Q: The target is a PilZ domain-containing protein from Leptospira, with this sequence: MEARVSMDHRKFPRVFPAANEVIEVQLMGLNFLDILSAKDISIGGVAVEVPHLFEGCDLNSPIEMILTLPGRNPLKLKGKVKRKVSASETSIFGVEFGSLDAKAKYLIESYIQSRVQMAS

The starting minibinder is: SPTFFSLSKREKLRILYRFMRREKRRRKYYRRRGGREGEEEAERILRRLEKMKFLVEAIKFDLL

In silico complex, binder last:
Amino acid sequence: MEARVSMDHRKFPRVFPAANEVIEVQLMGLNFLDILSAKDISIGGVAVEVPHLFEGCDLNSPIEMILTLPGRNPLKLKGKVKRKVSASETSIFGVEFGSLDAKAKYLIESYIQSRVQMAS
Amino acid sequence: SPTFFSLSKREKLRILYRFMRREKRRRKYYRRRGGREGEEEAERILRRLEKMKFLVEAIKFDLL
């Protein structure tokens, strides 16, 4: 079923910030608050690099964040940590977005398209 | 489970100030430890604290 894979790539590829850009992610909970950088982003979520082993948030727990794309206004988003890849010095949290309102969806899609255009 | 965005302004600030106090203690430790690595970490913590101060203002003015 090649068409399905091609459609996913064509519409919403996972993109990376440029070397001089930062996608800021402020993760928030009752027992944690951290200001981190995203490794990459798609319409469905964001991969966040954590400088030490993460504590206080289990897989599939709801989380809240403030996502700030380069040169754009901050977005208040909800999500869940769906994946953790832990090592002795760093971790990568895969965060799945919850429902996006029209403003958030448009802003994230616009950013992704700008990165796709720059990479081509 | 509880959500940060649904908390009152006071509760949001209480949590944020608690986290900032932890970061201030960490900065003091790394400044005392010294060396290039200690100074670099202390500077990273200082920048994080500065960002948290902007977050405090956002909460105070109901921008969050």

All structures and binding changes here are predictions, not measurements. What does F5R, in the binder's N-terminal loop, do?

A: Its predicted effect is negative. F5 rests against target M28, E64 and K76, and its backbone hydrogen-bonds to E64. With arginine, the binder cannot be placed reliably. A positive charge may sit poorly beside M28 and K76, but that is an inference. The start remains the current lead.

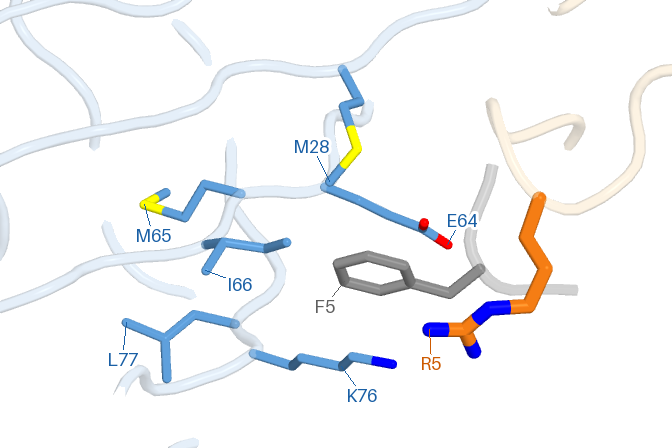
F5R near target M28, E64 and K76, with the old side chain gray, the new one orange and target residues blue. Each close-up shows one of several predicted models, with close polar atoms joined by dashes; some don't hold up in repeat predictions, and the text doesn't count them.

Q: What about S1P, at the tip of that loop?

A: It scores level with the current lead and is not kept. Serine only grazes target P62, and proline makes no lasting contact, so there seems to be little at stake here.

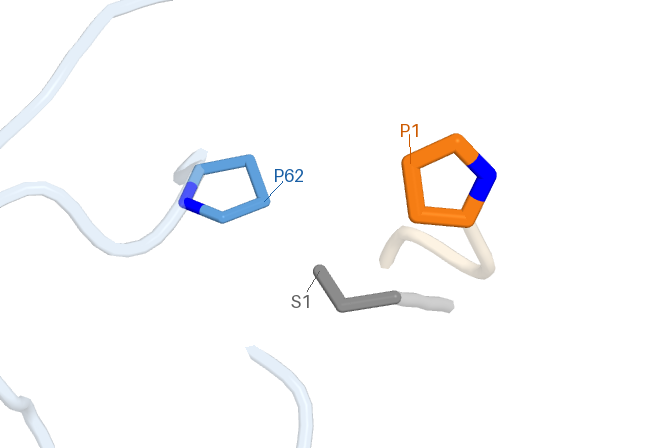
S1P beside target P62.

Q: How does R48V, in the second helix, fare?

A: The prediction is essentially unchanged, so R48 stays. Both side chains only brush target D34 and I35. Binder R18 gains a hydrogen bond to the backbone of target L30, without evident benefit.

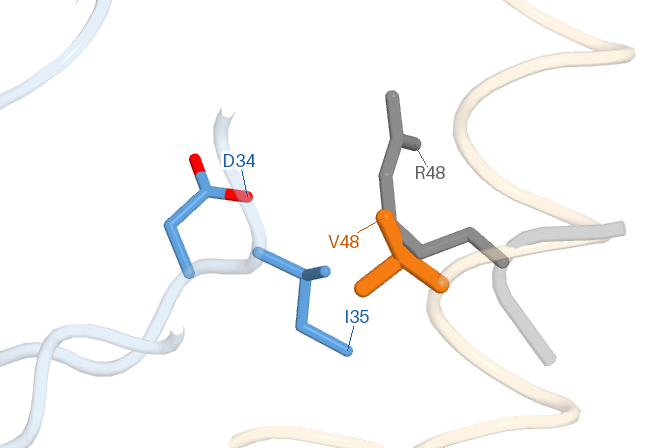
R48V with target D34 and I35.

Q: And F5N, back in the loop?

A: The predicted effect is neutral, and F5 is retained. Asparagine keeps only faint contact with target E64 and K76. Binder L55 and L64 lose their contacts with target M28 and I66, while binder I15 reaches target F32 and binder R18 hydrogen-bonds to the backbone of target N31. These gains may offset the losses.

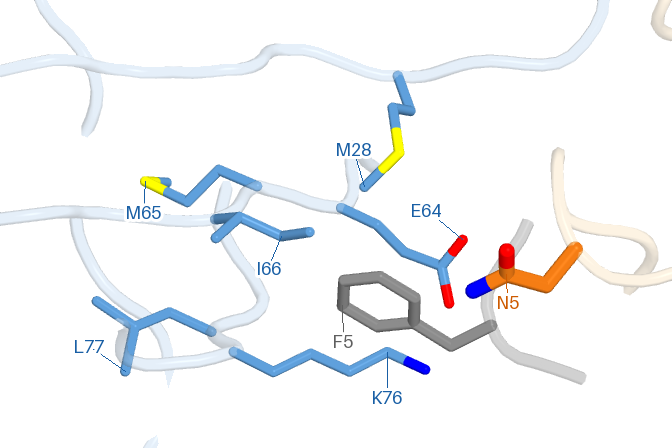
F5N near target M28, E64 and K76.

Q: What happens with F19A, in the first helix?

A: This mutant comes out far ahead in the prediction and becomes the current lead. Alanine still touches target L33, as the ring did. Binder I15 gains contact with target F32, and binder R26 hydrogen-bonds to the backbone of target P51. The smaller side chain probably lets the helix settle better. That seems to outweigh binder P2 leaving target L30 and binder E23 approaching the like charge of target D34.

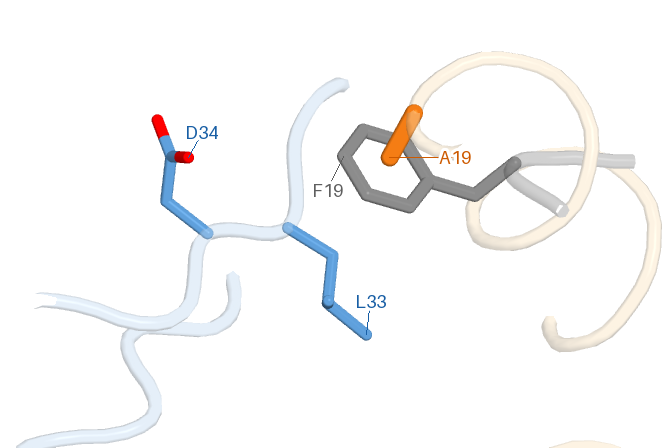
F19A beside target L33 and D34.

Q: With A19 in place, what does F5L do?

A: It scores far below the current lead. Leucine preserves the contacts with target M28, E64 and K76 and the backbone hydrogen bond, but misses target I66. Binder A19 also loses target L33, and binder R26 its bond to target P51, although binder P2 and L55 gain contacts. The ring may help seat this version of the binder, but the contacts do not fully explain why asparagine is tolerated in the starting design and leucine is so costly here.

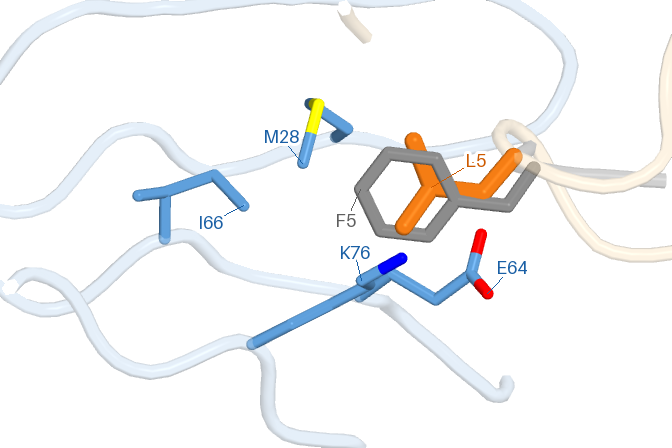
F5L among target M28, E64, I66 and K76.

Q: How about L7Y, further along the loop?

A: The predicted effect is strongly negative. L7 lies against target L30, whereas the tyrosine mutant has no dependable placement on the target. Perhaps the larger ring with its polar hydroxyl does not fit where leucine does.

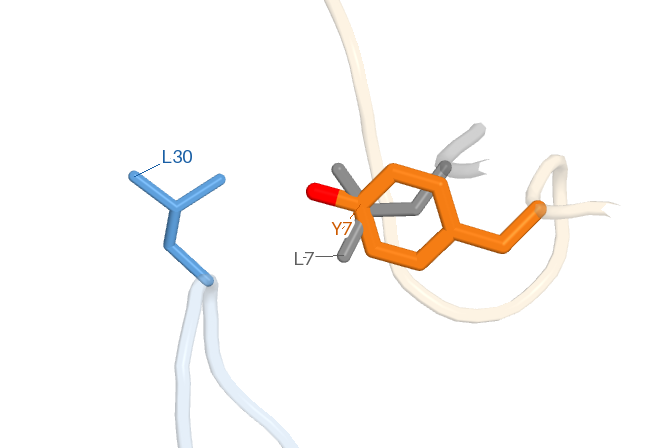
L7Y next to target L30.

Q: What comes of F4E, in the same loop?

A: It falls far behind in the prediction. F4 covers target M28, G29 and L33 and makes a backbone hydrogen bond to target E64. Glutamate holds none of these, plausibly because a charge is ill suited to that nonpolar patch. The loop also shifts: binder T3 and F5 lose their hydrogen bonds to E64, and F5 picks up target G29, P62 and I63.

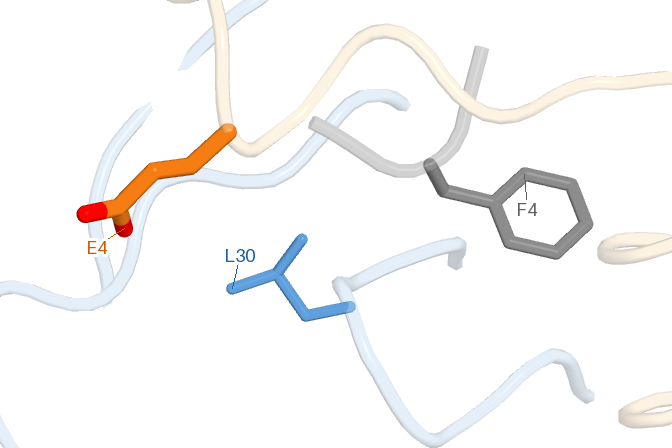
F4E near target L30, with the old binder superimposed on the new pose.

Q: And I15F, in the first helix?

A: This one scores well below the current lead, by a large margin. I15 nestles against target L30 and F32, and with phenylalanine the binding arrangement becomes uncertain. Both residues are hydrophobic, so size or shape is the likely problem.

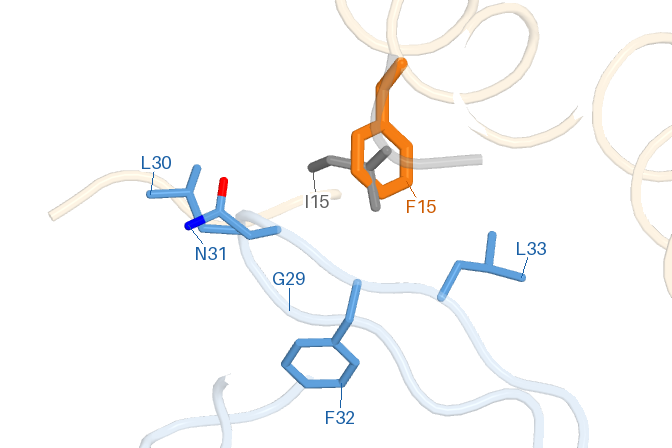
I15F alongside target L30, F32 and L33.

Q: What does L55S do in the second helix?

A: It has a large negative predicted effect. Leucine only skims target Q26, M28 and I35, while serine hydrogen-bonds to Q26. However, binder A19 loses target L33, and binder R26 loses target P51 and H52. Leucine may support the way the helices sit together on the target, a role that a new hydrogen bond would not replace.

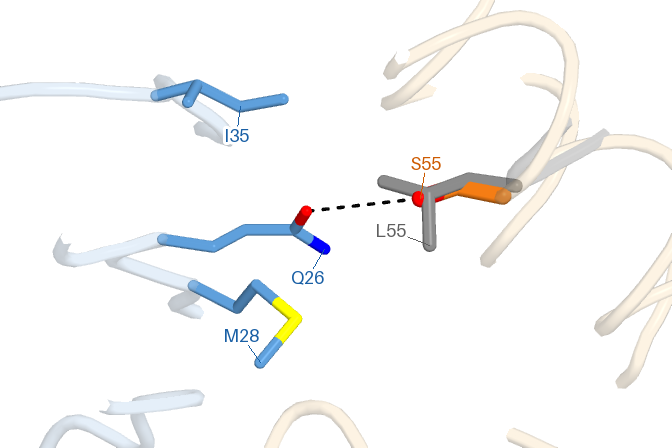
L55S with target Q26, M28 and I35.

Q: How does L16A, in the first helix, compare?

A: It comes out ahead in the prediction, so the current lead now carries F19A and L16A. Leucine presses on target L33, which alanine scarcely reaches, and binder R33 gains a salt bridge with target E89. Trimming this side chain may let the binder adjust enough to form that distant pair.

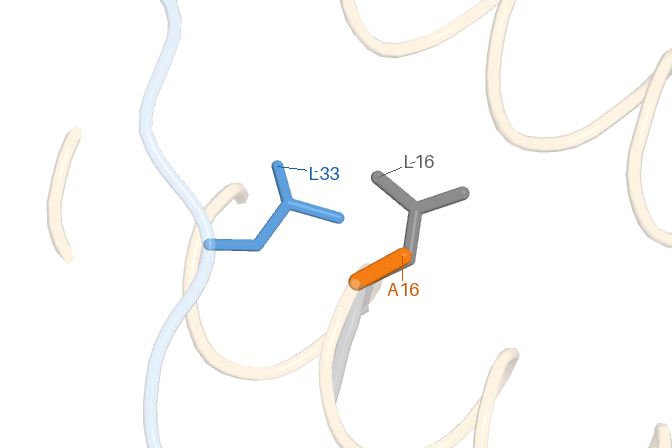
L16A beside target L33.

Q: What about K51F, in the second helix?

A: The prediction puts it far behind. K51 forms a salt bridge with target E24 and leans on target I35. Phenylalanine keeps I35 and adds target Q26, but cannot pair with the acid. The extra packing appears to be a poor substitute for the charge.

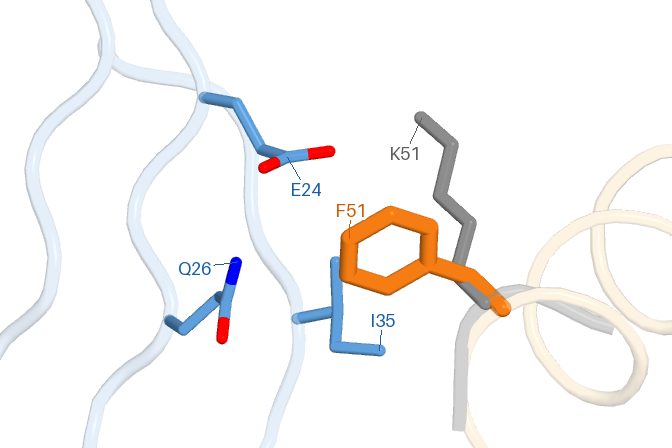
K51F with target E24, Q26 and I35.

Q: What is the effect of R26V, in the first helix?

A: It is negative in the prediction. R26 hydrogen-bonds to the backbone of target P51 and lies against target H52, while valine finds no stable partner. Binder R22 also loses H52, binder R33 its salt bridge, and binder R48 a hydrogen bond to the backbone of target I35. A short, uncharged, branched residue may support this end of the interface less well.

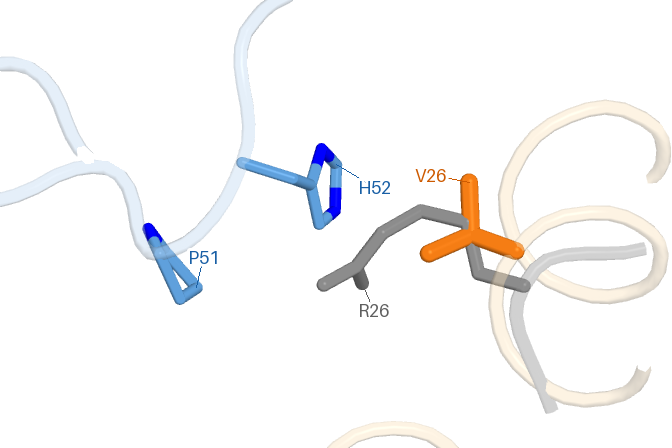
R26V near target P51 and H52.

Q: And R26P, at the same position?

A: That mutant scores far below the current lead. Proline likewise gives up target P51 and H52. Binder R22 loses target D34 and H52, and binder R33 loses target E89, although binder R48 gains a salt bridge with D34. Proline lacks the backbone NH that helical hydrogen bonding needs, so distortion of the helix probably adds to the cost.

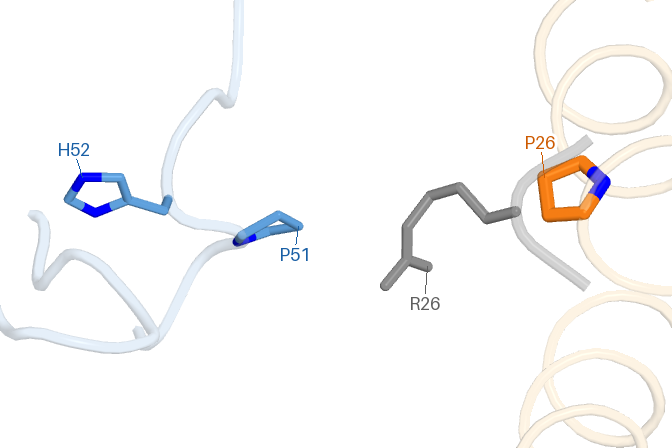
R26P near target P51 and H52.

Q: What does R48K do in the second helix?

A: The predicted effect is positive, and it joins F19A and L16A in the current lead. Arginine hydrogen-bonds to the backbone of target I35, whereas lysine lies against I35 and forms a salt bridge with target D34. Binder R22 also gains a hydrogen bond to the backbone of target L33. Since valine is neutral here in the starting design, the benefit seems to come from where lysine places its charge, more than from simply having one.

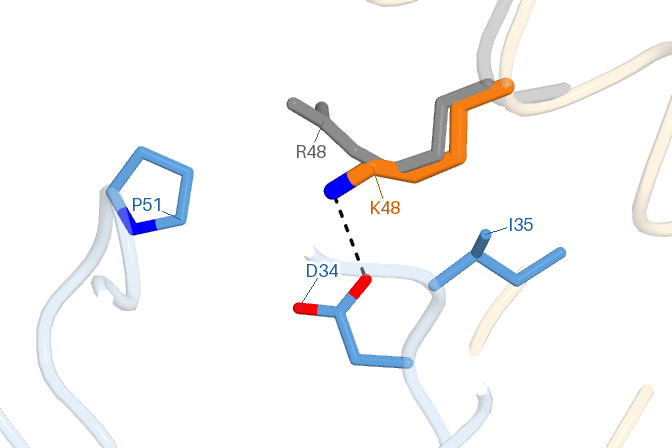
R48K with target D34, I35 and P51.

Q: How does R18T, in the first helix, turn out?

A: It comes out about even in the prediction and is not adopted. Arginine makes only glancing contact with target L30, N31 and F32, and threonine has no persistent contact. The position appears peripheral.

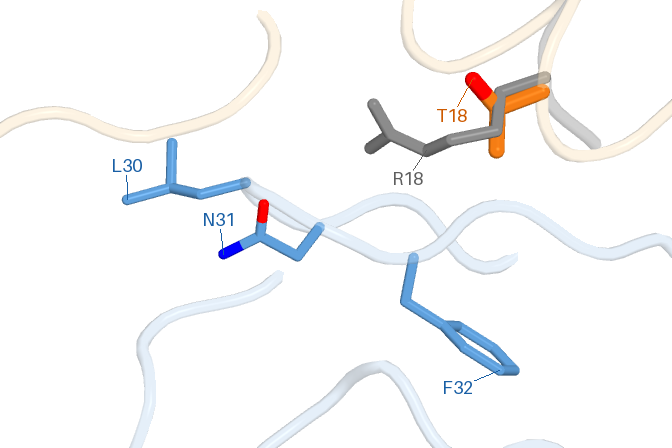
R18T near target L30, N31 and F32.

Q: What about the charge reversal E41R, in the second helix?

A: There is no appreciable predicted change, so E41 stays. Glutamate just brushes target P51, while arginine forms a salt bridge with target E89. The contacts do not explain the lack of benefit, though salt bridges exposed to water often add little.

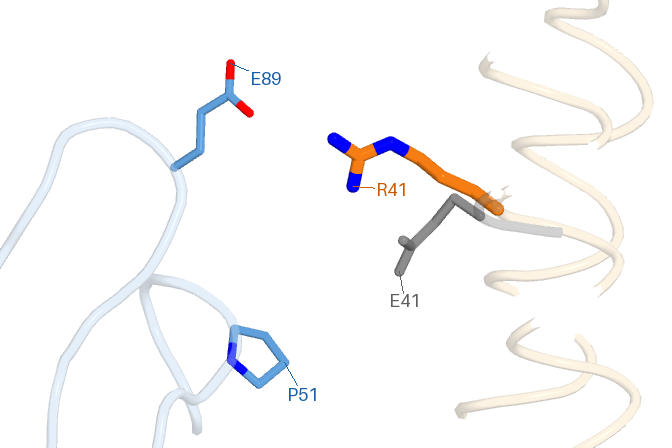
E41R with target P51 and E89.

Q: And F4Y, in the N-terminal loop?

A: It scores on a par with the current lead, which keeps F4. Tyrosine preserves the contacts with target M28, G29 and L33 and the backbone hydrogen bond to target E64. Set beside F4E, this suggests that the site suits an aromatic ring and tolerates an added hydroxyl.

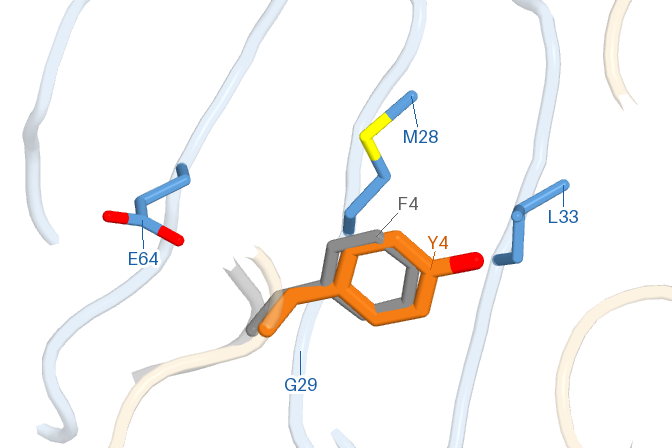
F4Y among target M28, G29, L33 and E64.

Q: What happens with R26K, in the first helix?

A: The predicted effect is neutral, and R26 remains. Lysine does not maintain arginine's contacts with target P51 and H52. Binder F5 also loses target I66, and binder R22 loses target L33 and H52. The P51 and H52 contacts alone therefore cannot explain the valine and proline results. Positive charge, or a long side chain comfortable in a helix, may matter more.

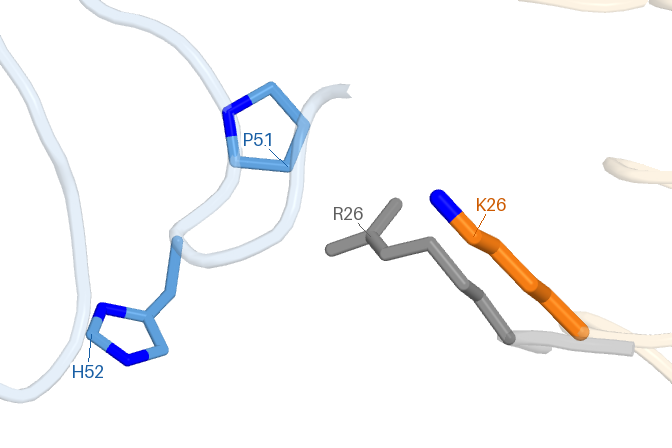
R26K near target P51 and H52.

Q: Which design is best overall?

A: The one combining L16A, F19A and R48K. It comes out far ahead of the start in the prediction, and its interface is modelled with confidence.

Its sequence is: SPTFFSLSKREKLRIAYRAMRREKRRRKYYRRRGGREGEEEAERILRKLEKMKFLVEAIKFDLL

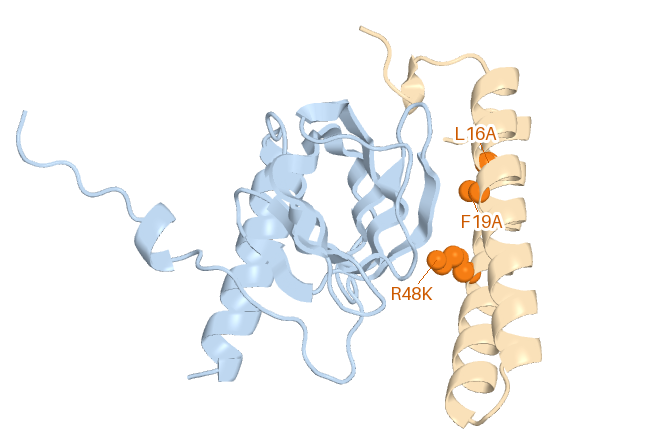
The final complex, with the target pale blue, the binder pale orange and the side chains that differ from the start as orange spheres.

Q: What does this target want from a binder?

A: The predictions favor well-fitted nonpolar side chains over target M28, L30 and L33. In the binder's loop, that means phenylalanine or tyrosine at position 4, phenylalanine at 5 and leucine at 7, with backbone hydrogen bonds from 4 and 5 to target E64. Asparagine is tolerated at 5 in the starting design. In the helices, they favor isoleucine at 15 and leucine at 55, but small alanines at 16 and 19, facing target L33.

Around that patch, they favor positive charge: binder K51 paired with target E24, binder K48 and R22 with target D34, and arginine or lysine at binder position 26. Binder positions 1, 18 and 41 tolerate the mutations tried.

The predictions disfavor bulk at binder positions 16 and 19, aromatic replacements at 7, 15 and 51, glutamate at 4, arginine or leucine at 5, serine at 55, and valine or especially proline at 26. An added hydrogen bond or salt bridge does not by itself ensure stronger predicted binding, so each mutation is best judged by how the whole interface responds.